Client: How does an antibody grip a surface that mixes small hydrophobic side chains with charges and exposed backbone? The target is a CBS domain protein from Methylophaga.

Target sequence: MMNVKEIMNTEVKAISPSTLVREAAQIMRDQDIGFLLIADENTLVGTITDRDIVTRGVSQVNDLSEISVDEVMTVKVLACHEENTIEEVATLMNEEQVQRMPVFNDENNLVGVVSIGDMAQHLNSVQVGQALKGIKEGVHTTH

Starting antibody Fv: VH: QITLKESGPTLVKPTQTLTLTCTFSGFSDSNFGGSESWIRQPPGKALEWLALIYSTGYSRNNPSLKSRLTVTKDTSKNQVVLTMTNMDPVDTATYYCARSELQLPFHYWGQGTLVTVSS VL: DIQMTQSPSSLSTSVGDRVTITCRASQGIDDSLAWYQQKPGKAPKLLIYEASTLQSGVASRFSGSGSGTDFTFTISSLQPEDVATYFCQQYEFIPYTFGQGTKLEIK

Consultant: It has to cover the greasy spots while giving buried polar groups a partner. Every structure and outcome here is computed rather than measured. H: and L: mark the antibody's heavy and light chains, each numbered sequentially, and unprefixed residues are the target's. Each mutant is compared with the parent, the best design so far.

Client: L:Ile94 rests against Val75. With leucine in its place, is binding tighter, looser or the same?

Consultant: Tighter, by prediction, so this becomes the parent. Leucine still meets Val75, and neighbouring L:Phe93 now reaches Thr74. The different branching may help the loop settle.

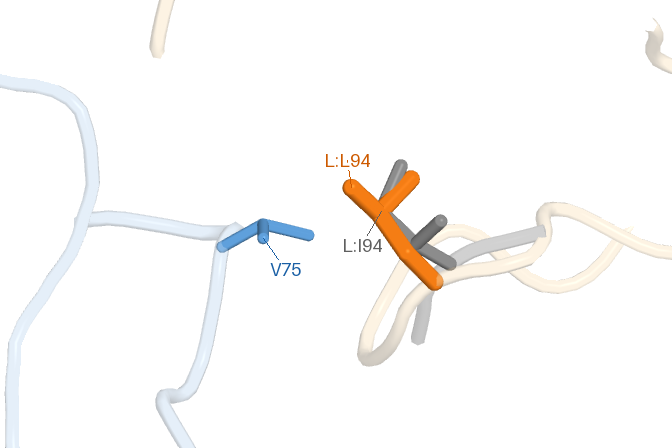
Leucine (orange) in place of L:Ile94 (gray), beside the target's Val75 (blue). Each close-up shows one of several predicted models, with close polar atoms joined by dashes; the discussion ignores those that don't recur across predictions.

Client: H:Tyr54 covers Thr43 and Val45. H:Tyr58 lies against Pro17, Asp40 and Val45 and hydrogen-bonds to Asp70. L:Asp31 forms a salt bridge with Lys76, near Glu96. Good or bad: isoleucine in place of both tyrosines, and glutamine in place of L:Asp31?

Consultant: Very bad for predicted binding. No reliable pose emerges. Losing the broad rings is a plausible cause, but the replacements cannot be judged separately.

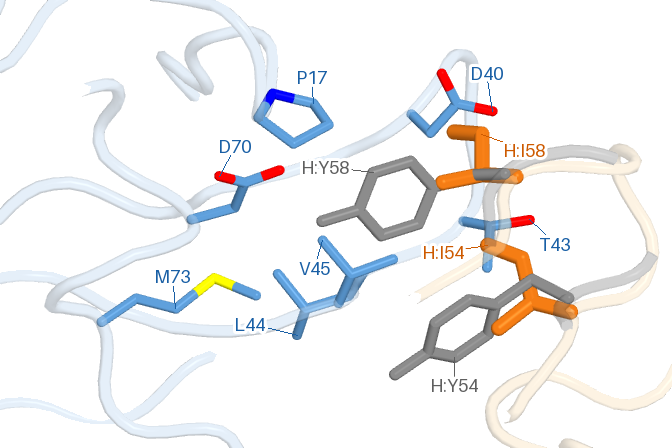
Isoleucines in place of H:Tyr54 and H:Tyr58, overlaid near Pro17, Thr43, Val45 and Asp70.

Client: H:Gly33 has no steady contact. Would you keep or drop histidine in its place?

Consultant: Either way, predicted binding hardly shifts, so the parent stays. Histidine touches Thr43 and Phe104 and hydrogen-bonds to the Asn108 backbone. Those contacts don't explain the lack of gain.

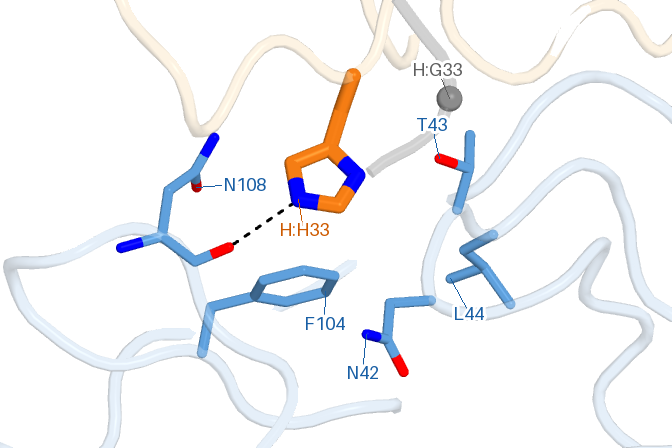
Histidine in place of H:Gly33, near Thr43, Phe104 and Asn108.

Client: Take arginine in place of H:Tyr54, on Thr43 and Val45, and leucine in place of L:Phe93, on Arg56 and Thr74. Up, down or flat?

Consultant: Predicted binding goes down. Arginine retains only Val45 and leucine only Arg56, so thinner packing at either spot could be responsible.

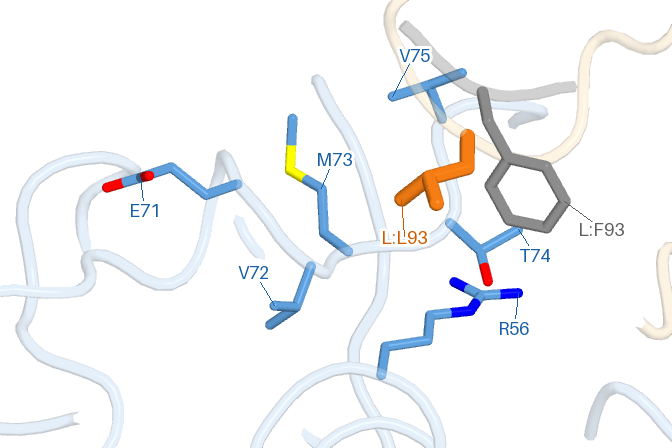
Leucine in place of L:Phe93, near Arg56 and Thr74.

Client: H:Thr56 hydrogen-bonds to Asp40 and touches Glu41, while L:Tyr91 leans on Lys76. Frankly, are isoleucine and phenylalanine in their respective places bad news?

Consultant: Yes, predicted binding suffers greatly, and the complex has no dependable arrangement. Both replacements remove a hydroxyl. Threonine's bond to Asp40 is the more obvious suspect, though it isn't tested alone.

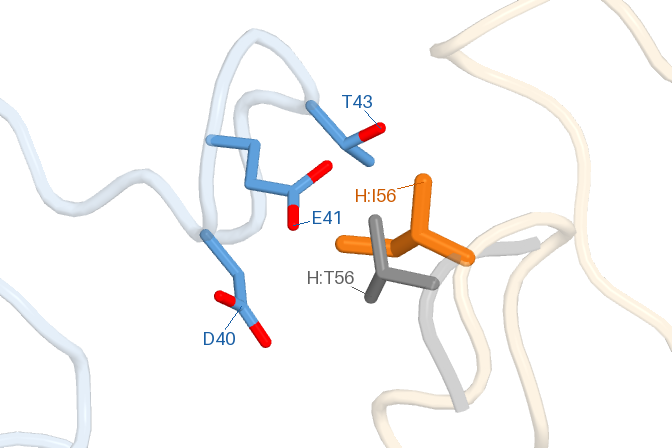
Isoleucine in place of H:Thr56, near Asp40 and Glu41.

Client: H:Arg60 bonds to the Asp70 backbone, H:Leu102 grazes Val77, and L:Glu50 sits near the like-charged Glu96. Are histidine, tryptophan and glutamine in their respective places likely to strengthen binding?

Consultant: No, they are predicted to weaken it sharply. Without a trustworthy pose, I can only suggest that histidine falls short of the backbone or that tryptophan crowds the interface.

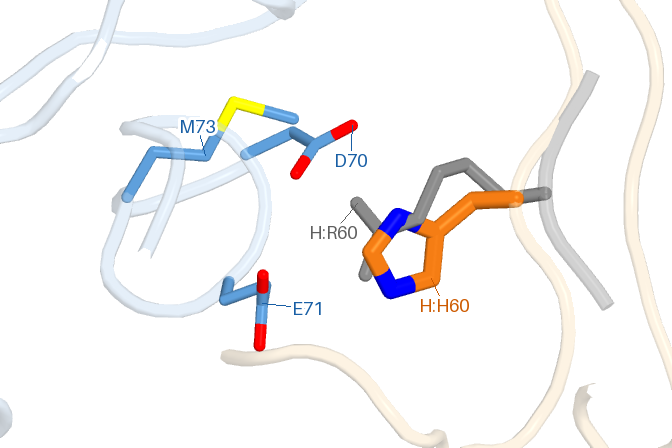
Histidine in place of H:Arg60, near Asp70 and Glu71.

Client: What is your verdict on arginine alone in place of H:Tyr58, which spans Pro17, Asp40, Val45 and Asp70?

Consultant: Far looser, the prediction says, with no convincing pose. The nearby aspartates might seem to invite a positive charge, but it apparently cannot stand in for tyrosine's flat ring and hydroxyl.

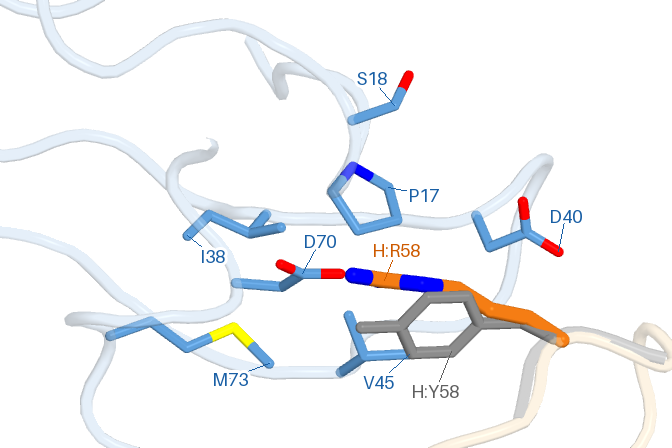
Arginine in place of H:Tyr58, overlaid near Pro17, Asp40, Val45 and Asp70.

Client: Consider serine in place of H:Phe32, which touches Phe104, and arginine in place of L:Phe93, on Arg56 and Thr74. Good or bad?

Consultant: Good for predicted binding, and both carry forward. Serine only brushes Thr43, Glu107 and Asn108, arginine lies against Arg56 despite their like charges, and L:Glu50 gains contact with Lys76. The antibody may sit a little differently, but the contacts offer no clear explanation.

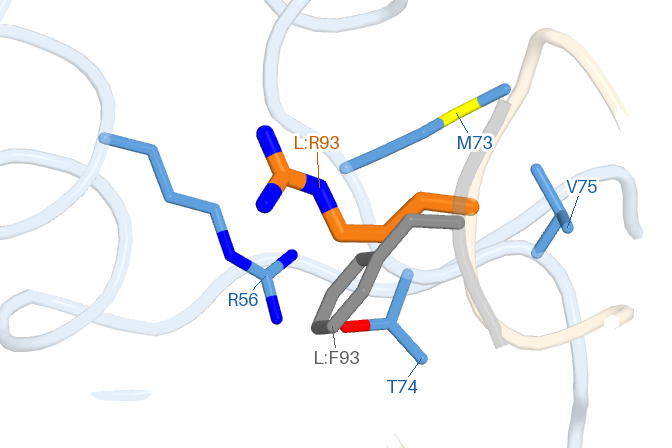
Arginine in place of L:Phe93, near Arg56 and Thr74.

Client: H:Ser30 has no lasting contact, H:Gln103 skims Val77, Leu78 and Ala79, and L:Ser32 touches Lys76. Keep or drop threonine, asparagine and alanine in their respective places?

Consultant: Keep them: predicted binding improves, making this the parent. Asparagine hydrogen-bonds to the backbone of Val45 and Val75 and nestles against Val75 and Val77. Threonine makes no steady contact, alanine stays on Lys76, and L:Tyr91 gains a backbone bond with Lys76. The shorter amide plausibly fits the exposed backbone better, though the credit belongs to the set.

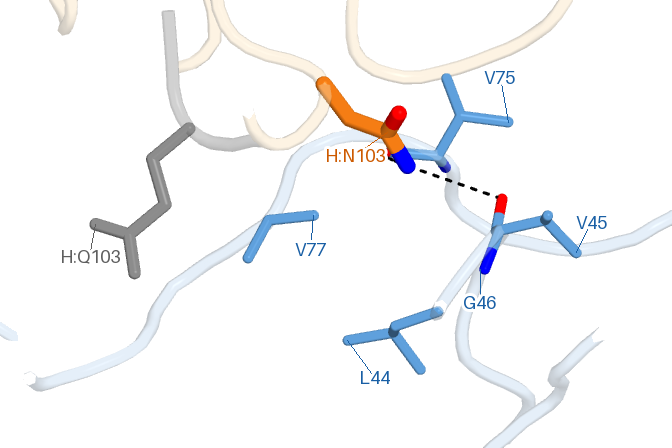
Asparagine in place of H:Gln103, overlaid near Val45, Val75 and Val77.

Client: H:Asn31 bonds through its backbone to Asn109. L:Glu92 pairs with Arg56, touches Thr74 and shares a backbone bond with Val75. With tyrosine in place of H:Asn31 and tryptophan in place of L:Glu92, is binding up, down or flat?

Consultant: Flat, as modelled, so the parent stands. Tyrosine meets Glu107 and bonds to Asn108. Tryptophan covers Thr74 and Lys76 and keeps the Val75 bond. Losing the Arg56 salt bridge and L:Tyr91's backbone bond may cancel the gains.

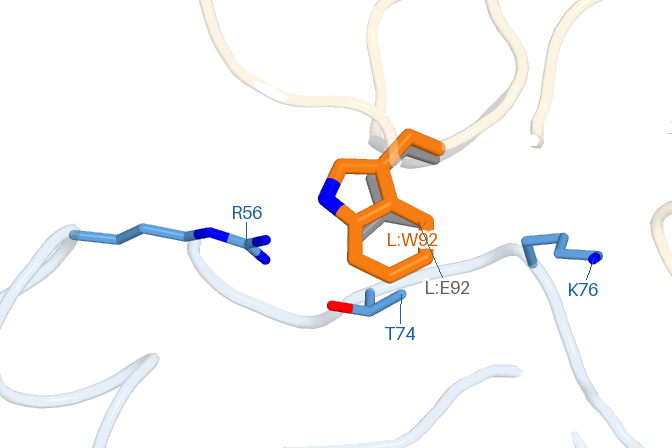
Tryptophan in place of L:Glu92, near Arg56, Thr74 and Lys76.

Client: The backbones of H:Ser32 and H:Gly33 bond to Thr43 and Asn108 respectively, and L:Arg93 lies on Arg56. Is glutamine in place of both heavy-chain residues, with tryptophan in place of L:Arg93, bad news?

Consultant: No, the prediction is neutral, and none carries forward. H:Gln32 makes only glancing contacts, H:Gln33 bonds to the Leu44 backbone and touches Phe104 and Asn108, and tryptophan stays on Arg56. New contacts may simply be traded for old ones.

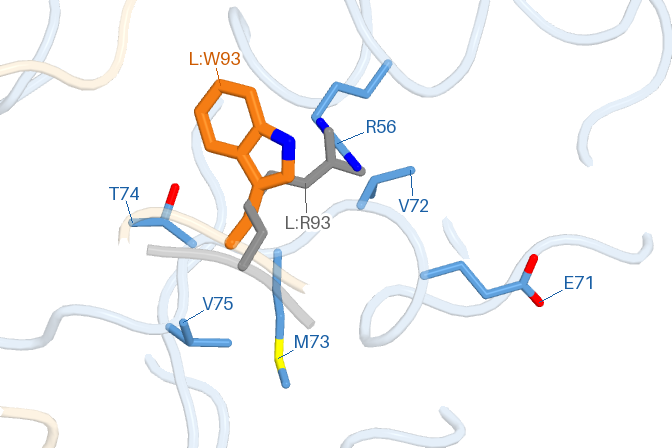
Tryptophan in place of L:Arg93, near Arg56 and Thr74.

Client: H:Tyr54 covers Thr43 and Val45, H:Tyr58 spans Pro17, Asp40, Val45 and Asp70, and L:Glu92 pairs with Arg56. Are leucine, histidine and phenylalanine in their respective places likely to help?

Consultant: No, much weaker binding is expected. Leucine exchanges Thr43 for Asp40. Histidine keeps Pro17 and the Asp70 bond but leaves Asp40 and Val45, and phenylalanine touches Arg56 without a salt bridge. Elsewhere, H:Arg60 trades its backbone bond for a salt bridge with Asp70, and H:Leu102 loses Phe104 and Asn108. The polar contacts seemingly cannot make up for lost packing.

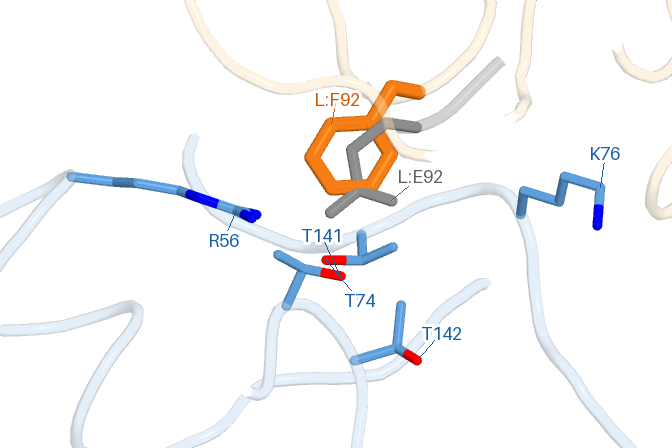
Phenylalanine in place of L:Glu92, near Arg56, Thr74 and Lys76.

Client: Tighter, looser or the same with proline alone in place of H:Tyr54, the ring over Thr43 and Val45?

Consultant: Much looser by prediction, with no credible pose. Proline removes the aromatic surface and a backbone hydrogen-bond donor, so it may also distort the loop carrying H:Thr56 and H:Tyr58.

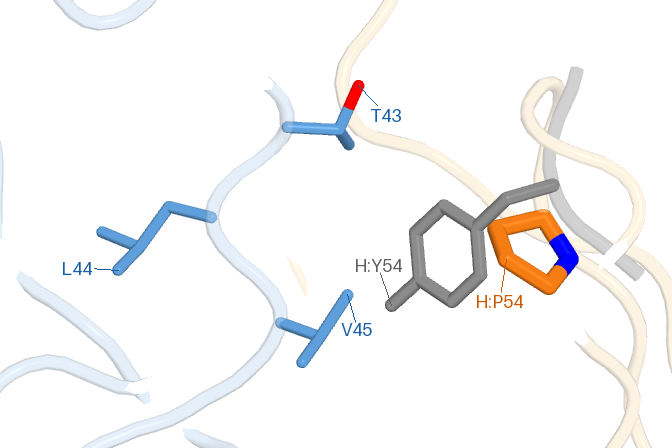
Proline in place of H:Tyr54, near Thr43, Leu44 and Val45.

Client: Good or bad: threonine in place of H:Asn31, whose backbone bonds to Asn109?

Consultant: Neither, as computed, so the parent stays. Threonine touches Glu107, and H:Thr56 adds packing against Asp40. Together with the earlier tyrosine, this suggests a tolerant position.

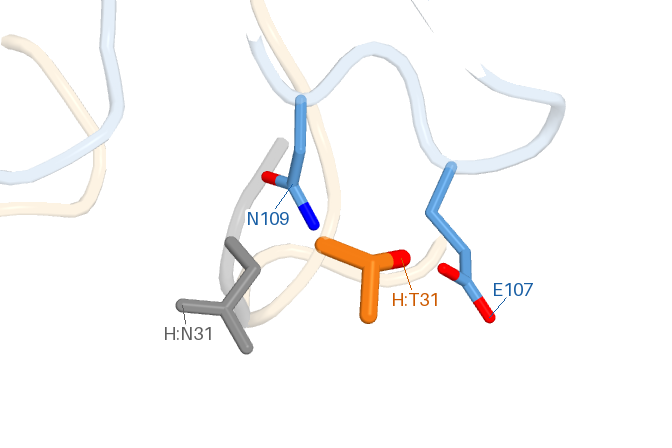
Threonine in place of H:Asn31, near Glu107 and Asn109.

Client: Take leucine in place of H:Tyr58, on Pro17, Asp40, Val45 and Asp70, and aspartate in place of H:Asn103, bonded to the Val45 and Val75 backbone. Keep or drop?

Consultant: Drop them: predicted binding suffers badly. Leucine retains only Asp40, aspartate merely grazes Val77 and Leu78, and H:Tyr54 and H:Leu102 lose some packing. Aspartate cannot donate hydrogen bonds as the amide does, and leucine lacks tyrosine's reach, so either could be to blame.

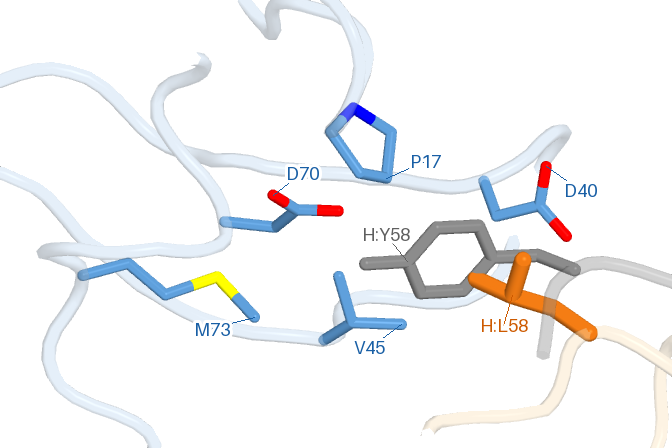
Leucine in place of H:Tyr58, near Pro17, Asp40, Val45 and Asp70.

Client: Which design ranks highest overall?

Consultant: The one carrying H:Thr30, H:Ser32, H:Asn103, L:Ala32, L:Arg93 and L:Leu94. Its predicted binding is far better than the start's, with moderate confidence in the modelled interface.

Its sequence: VH: QITLKESGPTLVKPTQTLTLTCTFSGFSDTNSGGSESWIRQPPGKALEWLALIYSTGYSRNNPSLKSRLTVTKDTSKNQVVLTMTNMDPVDTATYYCARSELNLPFHYWGQGTLVTVSS VL: DIQMTQSPSSLSTSVGDRVTITCRASQGIDDALAWYQQKPGKAPKLLIYEASTLQSGVASRFSGSGSGTDFTFTISSLQPEDVATYFCQQYERLPYTFGQGTKLEIK

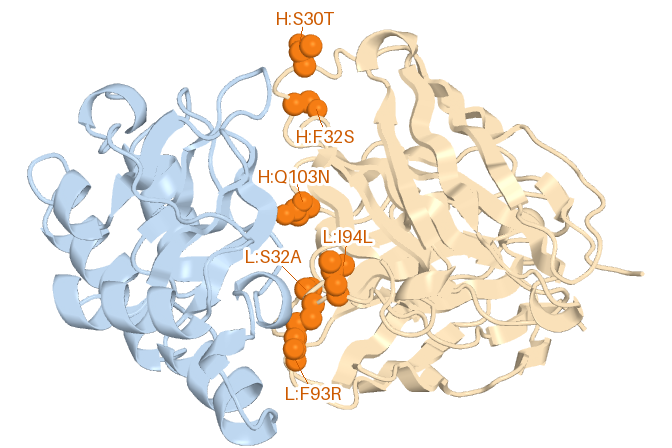
The final complex, with the target pale blue, the antibody pale orange and side chains that differ from the start as orange spheres.

Client: So what does this target want from a binder?

Consultant: The predictions favor tyrosines at H:54 and H:58, spread over the patch around Val45, with H:Thr56 and H:Arg60 donating hydrogen bonds to Asp40 and the Asp70 backbone. They also favor a short, neutral amide at H:103 facing exposed backbone, and leucine at L:94 against Val75. The evidence for H:56, H:60 and H:103 comes only from combined replacements.

H:31, H:33 and L:93 appear more permissive, though extra contacts there need not improve predicted binding. Above all, avoid proline at H:54 and arginine at H:58, and be wary of any other replacement of those tyrosines, since every mutant lacking either ranks below its parent.